The target is a DUF4937 domain-containing protein from Lentzea.

Target sequence: MLIKWVRCEVTDPAAFDRGQRGWGALAGLPGFLGQRGGWGEQGIAHVVAFWRSADDHAAFLAGPHDALAAAQRGTYGEIEVRLFEGDPALVASDLRCVTGEVVALEPSWTVPPAV

Starting antibody Fv, numbered sequentially along each chain: VH: EVQLQQSGPELEKPGASVKISCMASGYSFEFFRINWVKQSNGKSLEWIGNIGPLVVSTRYNQKFKDKATLTVDKSSSTAYMQLKSLTSEDSAVYYCARDSYGDDPFSPFYYWGQGTSVTVSS VL: DIVMTQSPATLSVTPGDRVSLSCRASQSIGKYVHWYQQKSHESPRLLIKYGKPVGIPSRFSGSGSGSDFTLSINSVEPEDVGVYYCQNGYSDPVTFGSGTKLEIK

All structures and outcomes here are a model's predictions, not laboratory measurements.

The first candidate changes heavy-chain phenylalanine 31 to isoleucine, heavy-chain phenylalanine 32 to tyrosine and light-chain tyrosine 50 to arginine. It comes out far behind in the prediction, with no reliable pose. Both phenylalanines originally rest against the target's loop at Arg73, and Tyr50 covers its helical Ala58, Leu61 and Ala62. Arginine probably suits that nonpolar patch poorly, but any of the mutations could be responsible.

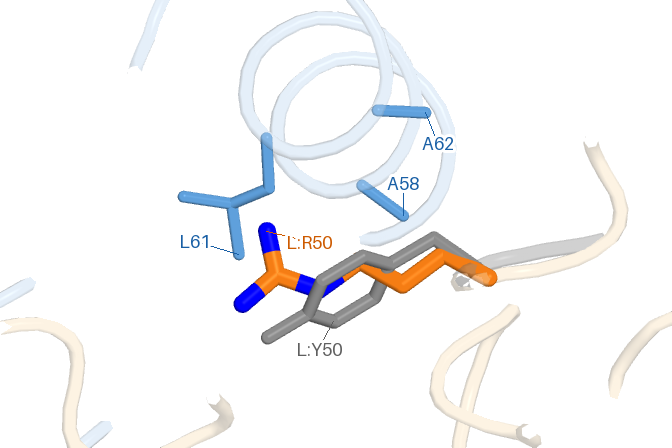
Light-chain tyrosine 50 to arginine, overlaid on the earlier pose near Ala58, Leu61 and Ala62, with the old side chain gray, the new orange and target residues blue. These views use one predicted model apiece and draw its polar contacts as dashes; some don't hold up in repeat predictions, and the text doesn't count them.

Changing heavy-chain aspartate 103 to leucine makes predicted binding much weaker. In CDR-H3, the aspartate forms a salt bridge with the target's Lys4 and a hydrogen bond with His65. Leucine's side chain can do neither, which plausibly explains why the model cannot place this candidate confidently.

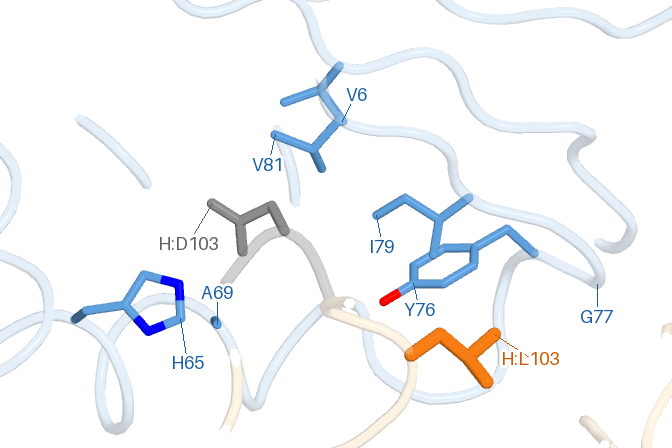
Heavy-chain aspartate 103 to leucine, overlaid on the earlier pose near Val6, His65 and Ile79.

With light-chain tyrosine 32 changed to lysine, the antibody is far less likely to bind, by the model, and its position is uncertain. This CDR-L1 tyrosine lies against the target's Ala54, Ala58, Leu61 and Leu83 and hydrogen-bonds to His57. A flexible, charged chain is probably a poor substitute for a ring on this largely nonpolar surface.

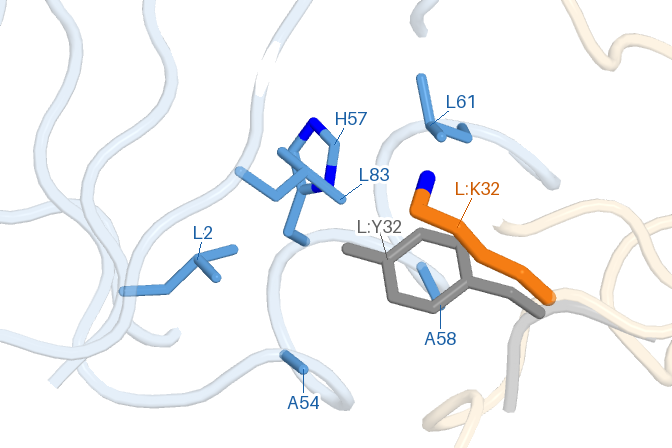
Light-chain tyrosine 32 to lysine, overlaid on the earlier pose near Ala54, His57, Ala58 and Leu61.

Mutating heavy-chain phenylalanine 32 to valine yields a much poorer predicted binder, without a dependable pose. The CDR-H1 ring leans on the target's Arg73. Valine stays hydrophobic but is shorter and lacks an aromatic face, so hydrophobicity alone seems insufficient here.

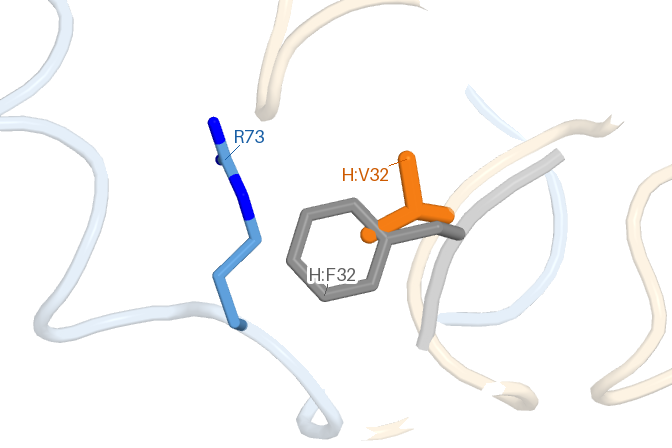
Heavy-chain phenylalanine 32 to valine beside Arg73.

Next, heavy-chain phenylalanine 31 to arginine joins light-chain lysine 31 to arginine and tyrosine 50 to isoleucine. The candidate comes out behind in the prediction. Light-chain Arg31 trades a backbone hydrogen bond to the target's Asp55 for a salt bridge. Heavy-chain Arg31 keeps Arg73 but loses Gly74, while light-chain Ile50 and the neighboring Lys49 lose Ala62. The lost packing may outweigh the new charge pair.

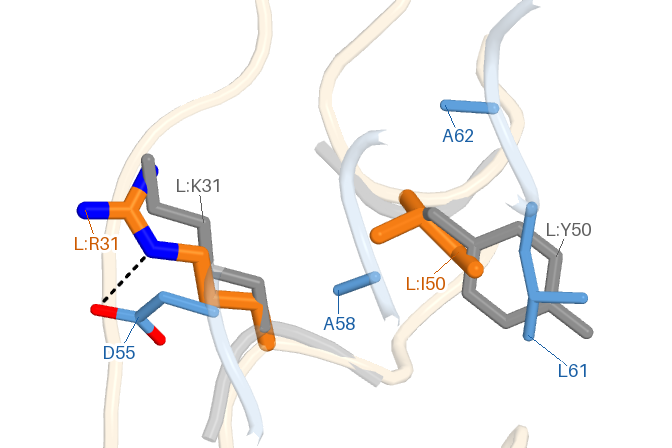
Light-chain tyrosine 50 to isoleucine and lysine 31 to arginine near Asp55, Ala58, Leu61 and Ala62.

Heavy-chain glycine 102 to leucine, with light-chain glycine 30 to serine and tyrosine 32 to threonine, is predicted to bind far more weakly. No clear pose emerges. Both glycines only graze the target, whereas Tyr32 covers a broad patch. Losing that ring is a reasonable suspect, given the lysine result, though it is not isolated here.

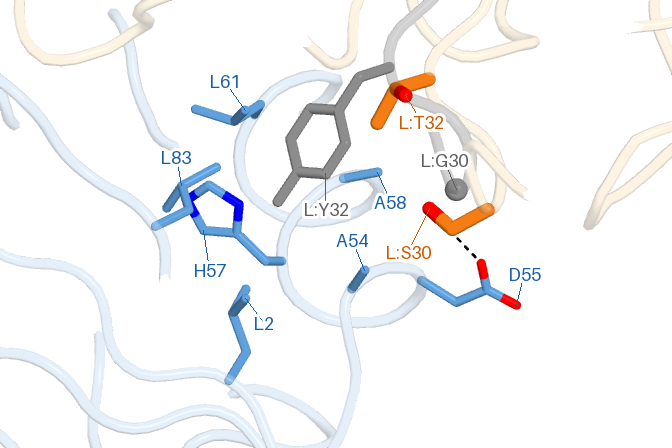
Light-chain tyrosine 32 to threonine and glycine 30 to serine near Ala54, Asp55, His57 and Leu61.

Another candidate changes heavy-chain phenylalanine 32 to leucine, tyrosine 101 to lysine and aspartate 104 to alanine. Predicted binding is much weaker, and the pose is unresolved. Tyr101 normally packs against and hydrogen-bonds with the target's Tyr76 to Ile79 stretch, while Asp104 touches Leu61 and His65. Alanine removes a negative charge near the target's Asp66, but any benefit is hidden in a candidate that also loses two rings.

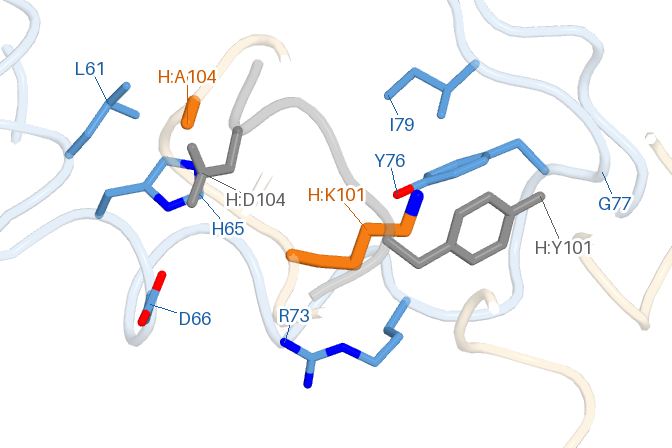
Heavy-chain tyrosine 101 to lysine and aspartate 104 to alanine, overlaid on the earlier pose near Leu61, His65, Tyr76 and Ile79.

Changing light-chain tyrosine 90 to isoleucine gives a better predicted binder. Both side chains in this CDR-L3 position touch Leu83 on a target strand. A compact aliphatic group may fit the leucine more comfortably, although the unchanged contact does not explain the gain. This becomes the working design.

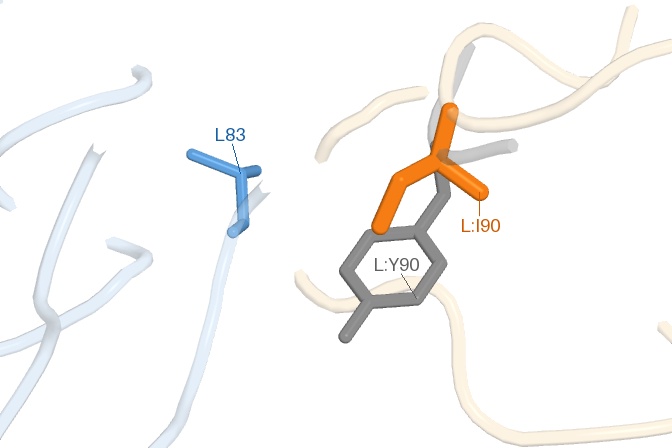
Light-chain tyrosine 90 to isoleucine beside Leu83.

Heavy-chain serine 57 to aspartate and glycine 102 to arginine, with light-chain tyrosine 50 to glycine, put the next candidate far behind in the prediction. It finds no convincing pose. Ser57 hydrogen-bonds to the target's Glu78, which could repel an aspartate. Arginine adds bulk where glycine only skims the target, and removing Tyr50 strips away helix packing. Each could contribute.

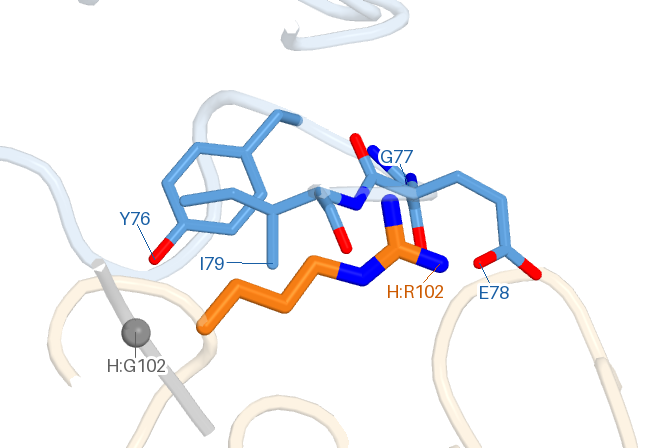
Heavy-chain glycine 102 to arginine, overlaid on the earlier pose near Tyr76, Gly77, Glu78 and Ile79.

Mutating heavy-chain aspartate 104 to glutamate makes binding far less likely, by the model. The longer side chain keeps the target's His65 and no longer sits close to Asp66, but it loses Leu61. Even with charge conserved, an extra methylene seems to spoil the fit.

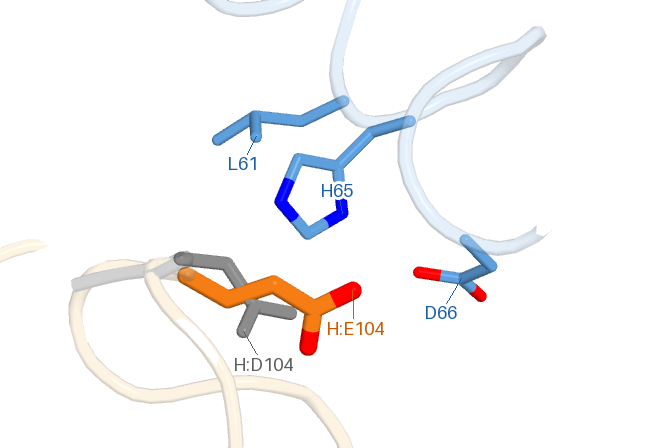
Heavy-chain aspartate 104 to glutamate near Leu61, His65 and Asp66.

With light-chain glycine 30 changed to serine alone, predicted binding is stronger. Serine brushes the target's Ala54 as well as Asp55, while light-chain Tyr50 slips off Ala58. These shifts explain little, though serine may steady CDR-L1 by restricting its backbone. A mutation from an earlier unsuccessful combination thus helps on its own, and it joins Ile90 in the working design.

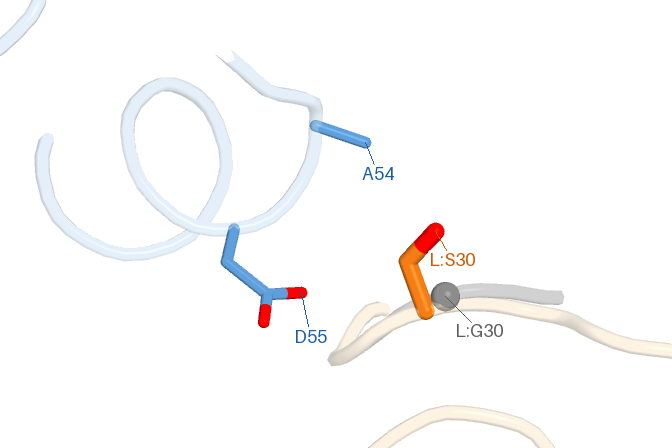
Light-chain glycine 30 to serine beside Ala54 and Asp55.

Heavy-chain phenylalanine 32 to isoleucine and tyrosine 101 to aspartate, plus light-chain lysine 49 to leucine, make a much poorer predicted binder. The model settles on no pose. The mutations remove the rings that meet the target's Arg73 and Ile79, along with the framework lysine's salt bridge to Asp66. Their separate costs are unknown.

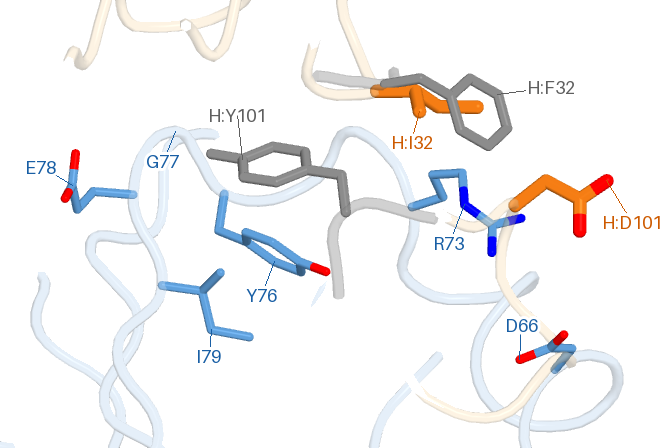
Heavy-chain tyrosine 101 to aspartate and phenylalanine 32 to isoleucine, overlaid on the earlier pose near Arg73, Tyr76 and Ile79.

A candidate carrying heavy-chain leucine 54 to asparagine, serine 57 to lysine and glycine 102 to aspartate is predicted to bind much more tightly. In CDR-H2, Asn54 gives up packing on the target's Gly74 and just grazes Gly77, while Lys57 exchanges the Glu78 hydrogen bond for a salt bridge with Glu80. Asp102 goes from almost no contact to touching Ala69 and pairing with Arg73.

Nearby, heavy-chain Tyr101 now hydrogen-bonds to the target's Glu78, Asp103 reaches Trp23 and Phe106 meets Leu83, although Val55 leaves Gly77. Complementary charges are a likely explanation, but no single mutation can take the credit. All three enter the working design.

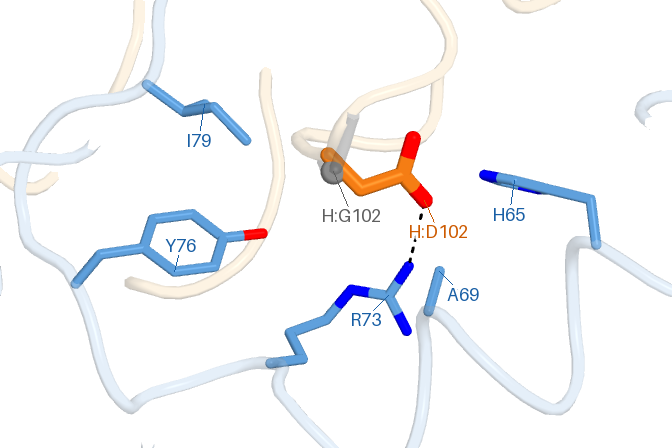
Heavy-chain glycine 102 to aspartate near His65, Ala69 and Arg73.

Changing heavy-chain tyrosine 110 to asparagine, and light-chain serine 30 and tyrosine 32 each to histidine, makes predicted binding far weaker and leaves the pose in doubt. Tyr110 hydrogen-bonds to the target's Asp66, and Tyr32 to His57 and the backbone of Ala54. The shorter replacements may not reach those partners, while histidine 30 adds bulk beside the helix.

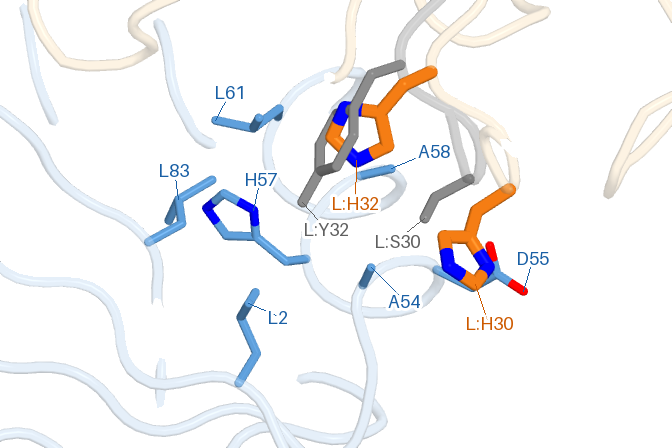
Light-chain tyrosine 32 and serine 30, each changed to histidine, near Ala54, Asp55 and His57.

Light-chain serine 30 to arginine comes out far behind in the prediction. Where serine makes only glancing contact, arginine presses on the target's Ala54 and forms a salt bridge with Glu85. However, light-chain Lys31 loses its backbone hydrogen bond to Asp55. The large side chain may gain its charge partner by displacing the loop.

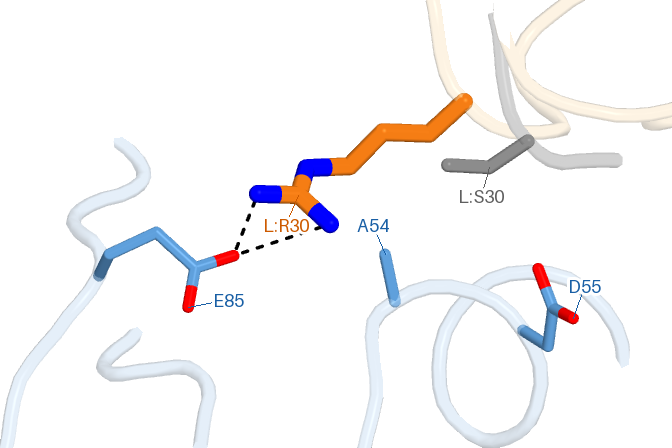
Light-chain serine 30 to arginine near Ala54, Asp55 and Glu85.

With heavy-chain phenylalanine 32 to tryptophan and aspartate 102 to asparagine, plus light-chain tyrosine 50 to aspartate, the antibody is much less likely to bind, by the model. No trustworthy pose remains. Asparagine cannot keep the salt bridge to the target's Arg73, tryptophan enlarges the ring beside that arginine, and aspartate brings charge to the nonpolar patch around Leu61. Any of these could matter.

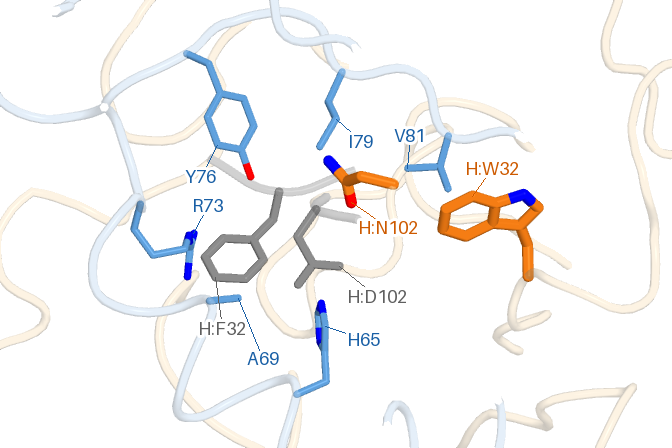
Heavy-chain aspartate 102 to asparagine and phenylalanine 32 to tryptophan near Ala69, Arg73 and Tyr76.

Mutating heavy-chain asparagine 54 to aspartate produces a far poorer predicted binder. The faint contact with the target's Gly77 disappears, heavy-chain Lys57 loses its Glu80 salt bridge and Asp103 leaves Trp23, despite some new packing elsewhere. The added negative charge may be unwelcome near this acidic strand, or may draw Lys57 away from it.

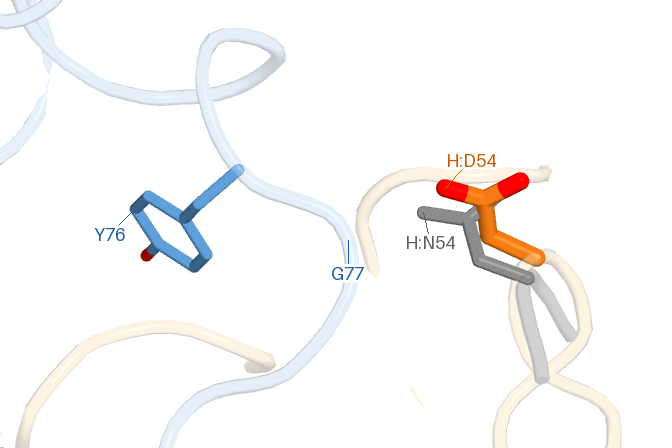
Heavy-chain asparagine 54 to aspartate near Tyr76 and Gly77.

The best design therefore carries heavy-chain Asn54, Lys57 and Asp102 with light-chain Ser30 and Ile90. It comes out far ahead of the starting antibody in the prediction, with a confidently modelled interface.

Final sequence: VH: EVQLQQSGPELEKPGASVKISCMASGYSFEFFRINWVKQSNGKSLEWIGNIGPNVVKTRYNQKFKDKATLTVDKSSSTAYMQLKSLTSEDSAVYYCARDSYDDDPFSPFYYWGQGTSVTVSS VL: DIVMTQSPATLSVTPGDRVSLSCRASQSISKYVHWYQQKSHESPRLLIKYGKPVGIPSRFSGSGSGSDFTLSINSVEPEDVGVYYCQNGISDPVTFGSGTKLEIK

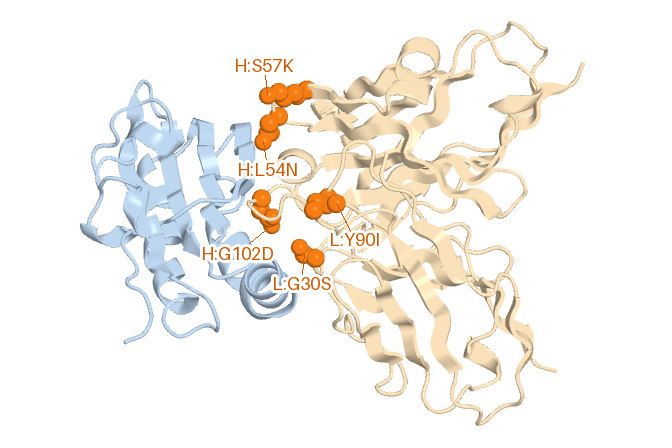
The final complex, with the target pale blue, the binder pale orange and side chains that differ from the start as orange spheres.

Against this target, the predictions favor well-placed charges surrounded by aromatic packing. On the heavy chain, they favor Asp103 facing the target's Lys4 and His65, and the shorter aspartate over glutamate at 104. Asp102 opposite Arg73, Lys57 opposite Glu80 and neutral Asn54 are supported as a group. The rings of Phe32 against Arg73 and Tyr101 against Ile79 appear worth keeping, though Tyr101 is only ever replaced alongside other mutations.

On the light chain, the predictions favor Tyr32 and, less directly, Tyr50 over the target's helix from Ala54 to Ala62, with a small serine at 30 and isoleucine at 90. They argue against trading those rings for small or charged side chains, putting leucine at heavy-chain 103 or aspartate at heavy-chain 54, and adding a salt bridge at the expense of the contacts around it.